Mutating a nanobody against human OX40 ligand

The target is the TNF homology domain of human tumor necrosis factor ligand superfamily member 4, or OX40 ligand.

Target sequence: QVSHRYPRIQSIKVQFTEYKKEKGFILTSQKEDEIMKVQNNSVIINCDGFYLISLKGYFSQEVNISLHYQKDEEPLFQLKKVRSVNSLMVASLTYKDKVYLNVTTDNTSLDDFHVNGGELILI

Starting nanobody, numbered sequentially along its chain: QLQLVESGGGLVQAGGSLRLSCTASGSSLIMGWFRQGPGKEREFVAYIGTAGGITYYADSVKGRFTISRDNAKNTLYLQMNSLKSEDTAVYYCAAITEENISEFGVWGKGTRVTVSS

Modelled complex:
Amino acid sequence: QVSHRYPRIQSIKVQFTEYKKEKGFILTSQKEDEIMKVQNNSVIINCDGFYLISLKGYFSQEVNISLHYQKDEEPLFQLKKVRSVNSLMVASLTYKDKVYLNVTTDNTSLDDFHVNGGELILI
Amino acid sequence: QLQLVESGGGLVQAGGSLRLSCTASGSSLIMGWFRQGPGKEREFVAYIGTAGGITYYADSVKGRFTISRDNAKNTLYLQMNSLKSEDTAVYYCAAITEENISEFGVWGKGTRVTVSS
């Protein structure tokens, strides 16, 4: 078996473009590896460690956005009343953590609610 | 397009020290150093996450080399101490970017390090 000349770097890139009522922005994976997968609109962590997390997106209206890893814990990241996000952070995640986005708006209308370039990277 | 430019290579005696620099023209997720010795395949040396706190070293350099980054200057460093003749190589700066998160896809042209006995 041919091996790499450096340690395998395990990563996932996740797109989010479509907003669906009751589910929020839908996450789809462009690449899967043995550590991280998208299930039930969340990135599933299968290995304890420190992760570099990149979050980008340009929204059609102002949003409140947060990134979570456990349902009842403080979010890893939170911004309020923004039209865009472009953030890079480090987080300690553990086995079975589920990383997901919560995006809300104070606007009463969701007509034409979308994101351009929505992307979440864990590495 | 991200560009990487190495500097700081040169001639140094065994047991000596040298610091390499790599200036990046843009953002990346992970930056690292690789080297290629005479007649050898390119080998991994170390990498560091752009946000800091995540480093990894090849066994052959662990304890002797230190990778670091100055985010304000967009510059990657490799401090090489206790140099040995087997460290003689062209050292390459490389990066993992959002364009391809699976591998180091952006490379500098390299800087030559020669360790004399």
């Amino acid at each position: 078996q041919v091996s790499h000349r450096y340690p395998r770097i395990q990563s996932i890139k996740v797109q989010f473009t479509e907003y669906k009522k009751e589910k929020g922005f839908i996450l789809t994976s462009q690449k899967e590896d043995e550590i991280m997968k998208v299930q039930n609109n969340s990135v599933i962590i299968n290995c304890d460690g420190f992760y570099l997390i990149s979050l980008k997106g340009y929204f059609s209206q102002e949003v409140n956005i947060s990134l979570h890893y456990q349902k009842d814990e403080e979010p890893l990241f939170q911004l309020k009343k923004v039209r865009s996000v472009n953030s890079l952070m480090v987080a300690s995640l553990t086995y079975k953590d589920k990383v997901y986005l919560n995006v809300t708006t104070d606007n009463t209308s969701l007509d034409d609610f979308h994101v351009n370039g929505g992307e979440l990277i864990l590495i | 397009q991200l560009q990487l430019v190495e500097s700081g290579g040169g001639l140094v005696q065994a047991g000596g020290s040298l610091r390499l620099s790599c200036t990046a023209s843009g953002s990346s997720l992970i930056m690292g150093w690789f080297r290629q010795g005479p007649g050898k395949e390119r080998e991994f040396v170390a990498y560091i996450g752009t946000a800091g706190g995540i480093t990894y070293y090849a066994d052959s350099v662990k304890g002797r080399f230190t990778i670091s980054r100055d985010n304000a200057k967009n510059t990657l460093y490799l401090q090489m101490n206790s140099l040995k003749s087997e460290d003689t190589a062209v050292y390459y700066c490389a990066a993992i970017t959002e364009e391809n998160i699976s591998e180091f896809g952006v490379w500098g042209k390299g800087t030559r390090v020669t360790v004399s006995s």

All structures and binding outcomes here are computed predictions, and none has been measured.

What does I96F do, given that the binder's I96 rests against target I9? It scores below the starting design and is dropped. The model finds no reliable pose, so the reason is uncertain, but a rigid ring may not fit where isoleucine does.

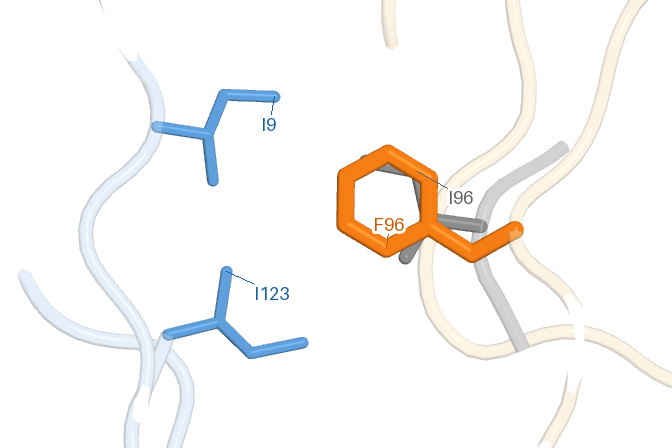
Binder I96F near target I9 and I123, with the old side chain gray, the new one orange and target residues blue. Dashes in these pictures mark polar contacts in a single prediction; some don't hold up in repeat predictions, and the text doesn't count them.

The binder's I54 lies against target F50, so how does I54V fare? The design is far less likely to bind, by the model, and I54 stays. Valine is one carbon smaller and may weaken a hydrophobic contact this design depends on, though there is no trustworthy pose to check.

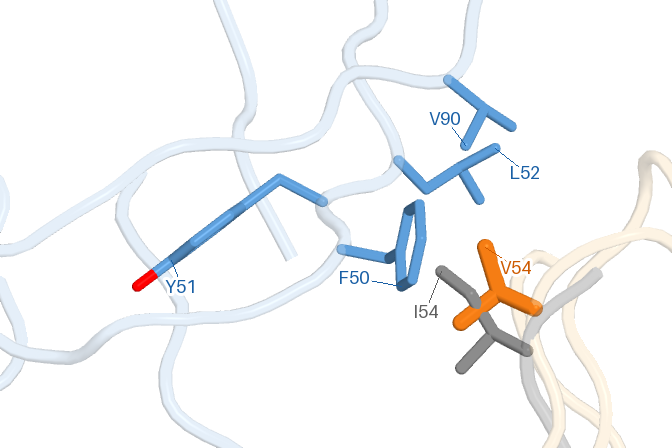
Binder I54V near target F50, Y51, L52 and V90.

What follows from pairing S28T, at a position with no steady target contact, with A51V, where alanine touches target L88? The pair scores above the start and becomes the best design so far. Binder T28 has no steady contact either, while V51 meets target L52, L88 and M89. Broader hydrophobic packing is the likely gain, although this trial cannot separate the mutations.

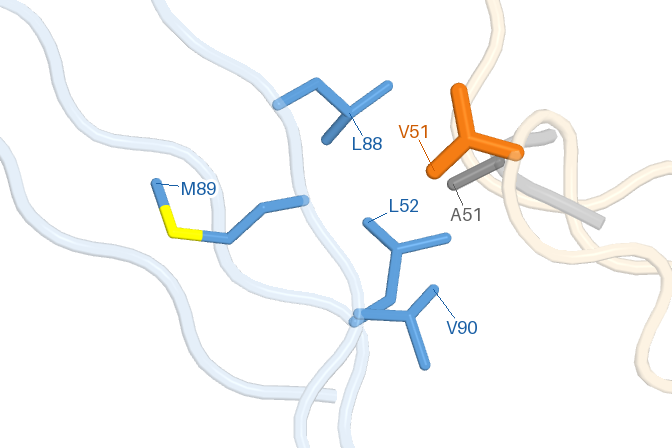
Binder A51V near target L52, L88, M89 and V90.

Does S102I matter, where the binder's serine only grazes target I9 and S11? It scores about level with the best design so far and is not kept. Isoleucine merely brushes those residues and target K31, which suggests it finds no pocket to fill.

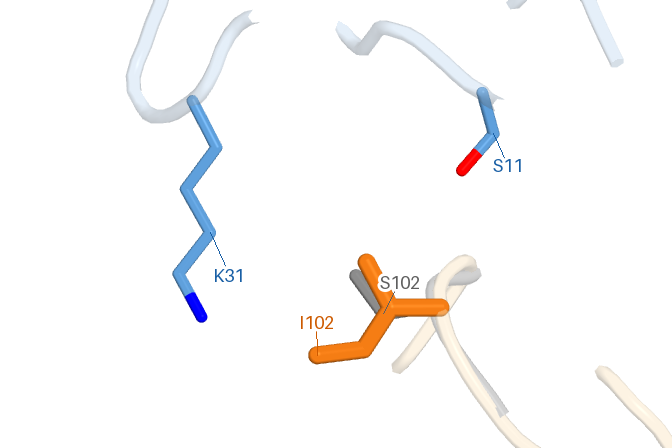
Binder S102I near target S11 and K31.

Binder T50 sits against target L88, so what happens with T50S? By the model, binding becomes slightly more likely, and the mutation is carried forward. Serine hardly reaches L88, while binder Y47 gains contact with target P7. Removing a methyl group may let nearby residues settle a little better.

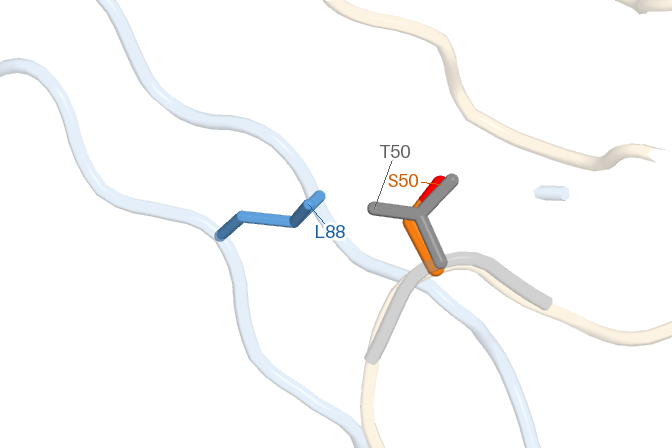
Binder T50S near target L88.

How does G52Y fare, replacing a glycine that just brushes target V90? It scores far below the best design so far and is discarded. The binder can no longer be placed with confidence. Tyrosine may be too large, or the loop may need the backbone freedom of glycine.

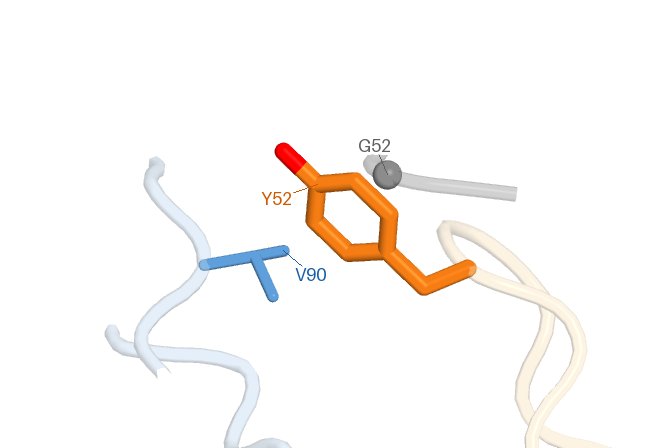
Binder G52Y near target V90.

Binder E98 hydrogen-bonds through its backbone to target K13, touches I121, forms a salt bridge with K56 and lies near the like-charged E119, while binder E99 only skims K13. What do E98Q and E99Y do together? Binding is about as likely as before, by the model, and neither is kept. Binder Q98 retains the backbone bond and hydrogen-bonds to target K56, and Y99 makes no lasting contact. Relief from the repulsion may offset the lost salt bridge.

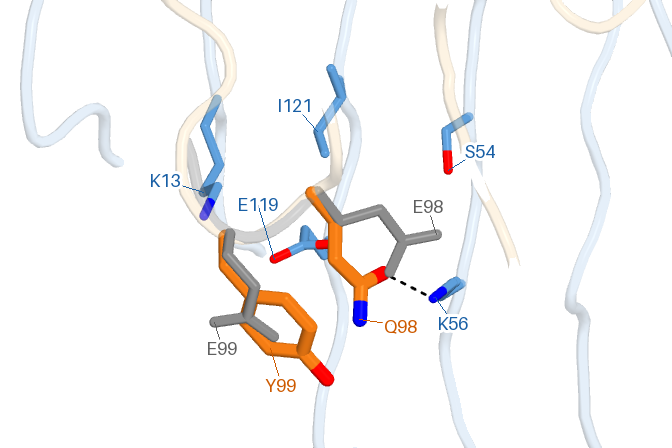
Binder E98Q and E99Y near target K13, K56, E119 and I121.

What about G52T, which puts threonine in place of the glycine beside target V90? It scores far below the best design so far, so glycine stays. Threonine presses against target L52 and V90, but the pose shifts and binder V51 loses target M89. Even a modest side chain here seems to disturb the neighboring packing.

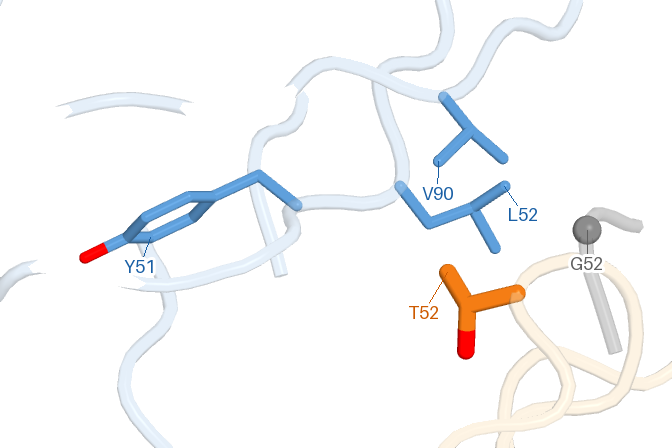
Binder G52T near target Y51, L52 and V90.

Binder V51 now touches target L88 and M89, so what does the reversal V51A show? The design is less likely to bind, by the model, and valine is retained. Alanine reaches only L88. Because binder T28 is still present, this supports valine as the source of the earlier gain.

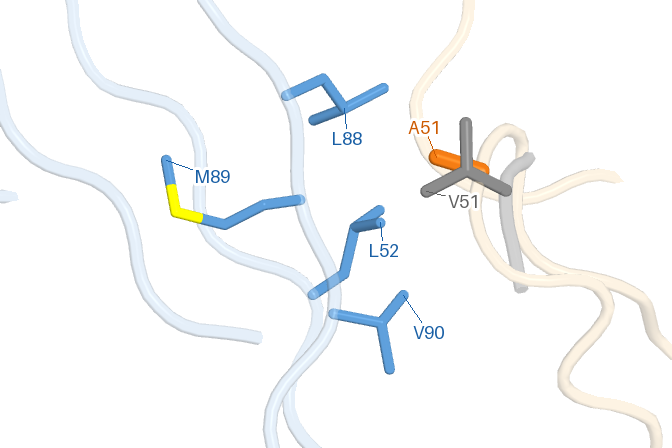
Binder V51A near target L52, L88, M89 and V90.

What happens when L29M, at a leucine touching target I121, joins E98W, at the glutamate paired with target K56? The result scores far below the best design so far, and both are dropped. No dependable pose emerges. Tryptophan may crowd a charged site, but the methionine could also be responsible.

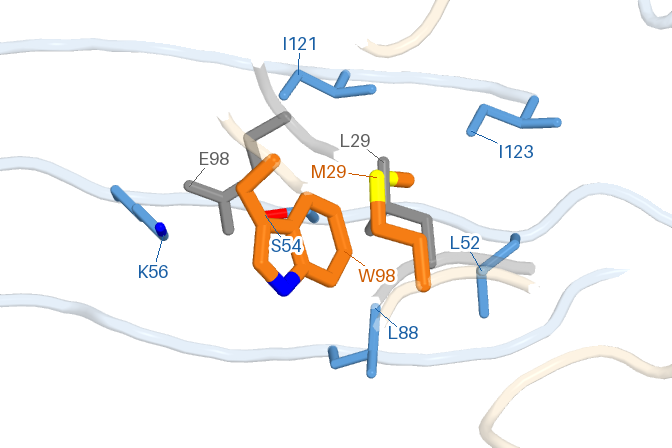
Binder L29M and E98W near target L52, K56, L88, I121 and I123.

Binder G49 has no steady contact with the target, so what does G49F change? By the model, this design is far more likely to bind, and it becomes the best design so far. The new ring lies against target F50, Y51 and L52, and binder L29 gains target L88. Phenylalanine probably covers an aromatic, hydrophobic patch that glycine leaves unfilled.

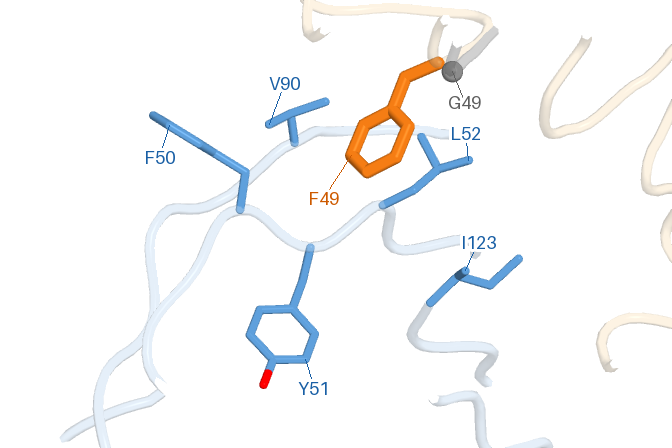
Binder G49F near target F50, Y51, L52, V90 and I123.

With binder I54 now against target F50 and V90, and binder S102 grazing target S11, how do I54V and S102N fare together? They score about the same as the best design so far and are set aside. Valine keeps F50 but loses V90, while asparagine hydrogen-bonds to S11. That bond may compensate, or the mutations adopted since the first I54V trial may make isoleucine less critical.

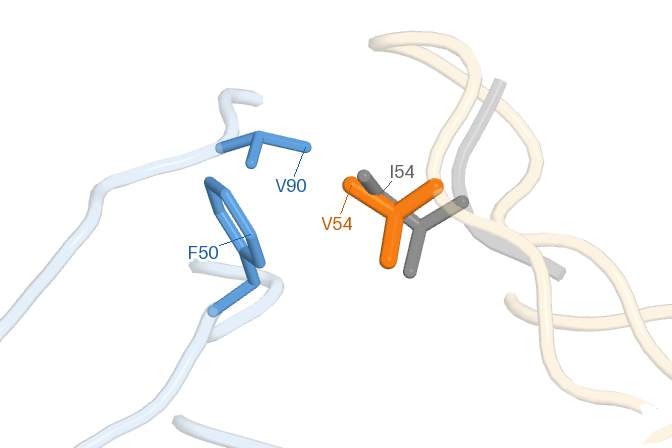
Binder I54V near target F50 and V90.

Binder I101 nestles against target S11, I12, K13 and I121, with a backbone hydrogen bond to S11. What comes of I101D combined with G52W, at the glycine beside target V90? The pair scores far below the best design so far and is rejected. The model cannot settle on a pose. Burying a charge could be costly, but the other replacements of G52 do great harm alone, so the effect of aspartate is unknown.

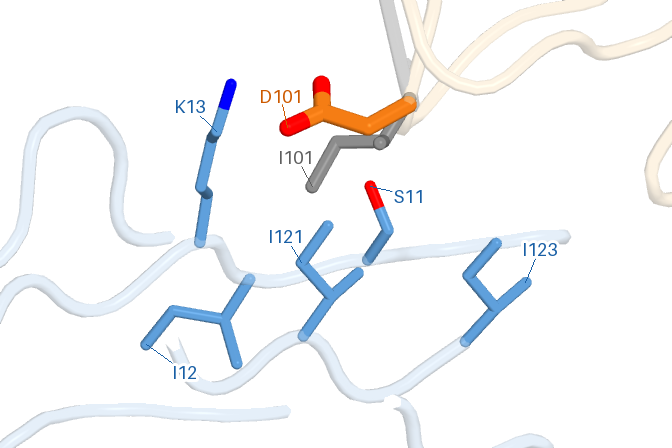
Binder I101D near target S11, I12, K13 and I121.

What if S50T, at a serine lightly touching target L52 and L88, accompanies I54V, at the isoleucine on target F50 and V90? The predicted chance of binding hardly moves, and neither is adopted. Threonine regains firm contact with L88, and valine again loses V90. Valine is thus tolerated without binder N102, perhaps because binder F49 now also holds target F50.

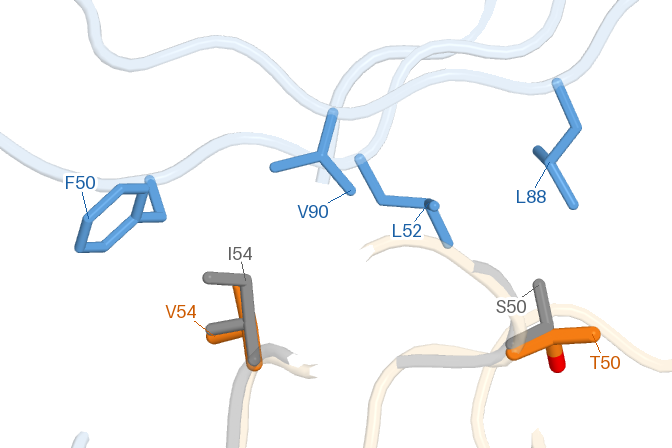
Binder S50T and I54V near target F50, L52, L88 and V90.

How does I30V fare, shortening a binder side chain that leans on target I123? It scores on a par with the best design so far, which stays unchanged. Valine still reaches I123, so the extra carbon appears dispensable.

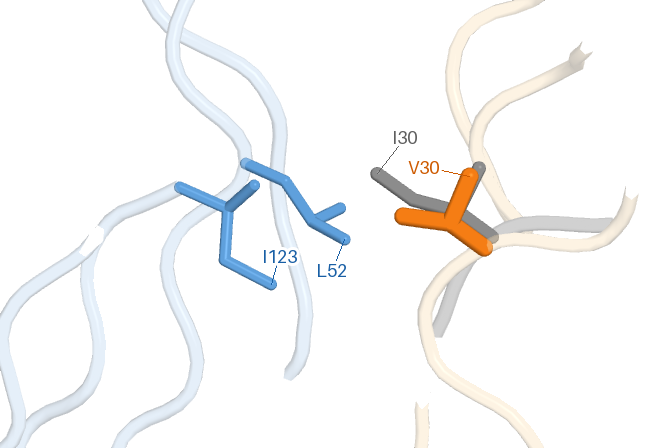
Binder I30V near target L52 and I123.

What does V51W do where the binder's valine meets target L88 and M89? Binding is less likely, by the model, and valine stays. Tryptophan keeps both contacts and adds target V90, but binder L29 trades target L88 and I123 for I121, and binder F44 loses target Y6. The large ring probably unsettles packing elsewhere.

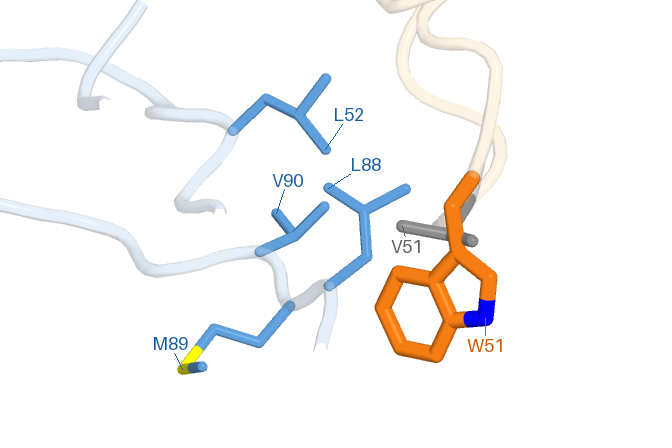
Binder V51W near target L52, L88, M89 and V90.

The best design overall carries S28T, G49F, T50S and A51V. It scores far above the start, and its interface is predicted with confidence.

Final sequence: QLQLVESGGGLVQAGGSLRLSCTASGSTLIMGWFRQGPGKEREFVAYIFSVGGITYYADSVKGRFTISRDNAKNTLYLQMNSLKSEDTAVYYCAAITEENISEFGVWGKGTRVTVSS

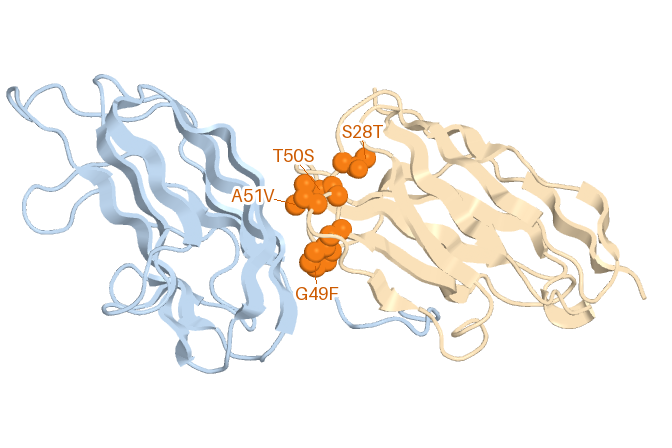
The final complex, with the target pale blue, the binder pale orange and side chains that differ from the start as orange spheres.

Against this target, the predictions favor well-fitted hydrophobic side chains over target F50, Y51, L52, L88, M89 and V90. On the binder, that means phenylalanine at 49 above all, valine rather than alanine or tryptophan at 51, and a slight preference for serine at 50. Isoleucine is the safer choice at 54, where valine is tolerated only in the later, paired trials.

The rest of the modelled interface is mostly hydrophobic too. Binder L29 and either isoleucine or valine at 30 cover target I123. Binder F34, F44, Y47, I96 and F104 hold the target loop bearing Y6, P7 and I9, while binder I101 lies along target S11 to K13. Binder position 98 appears to suit a polar partner for target K56, either glutamate or glutamine.

The predictions argue against replacing binder G52 or putting phenylalanine at 96, and they show no gain from isoleucine at 102. L29M, E98W and I101D call for caution, though none is tested alone.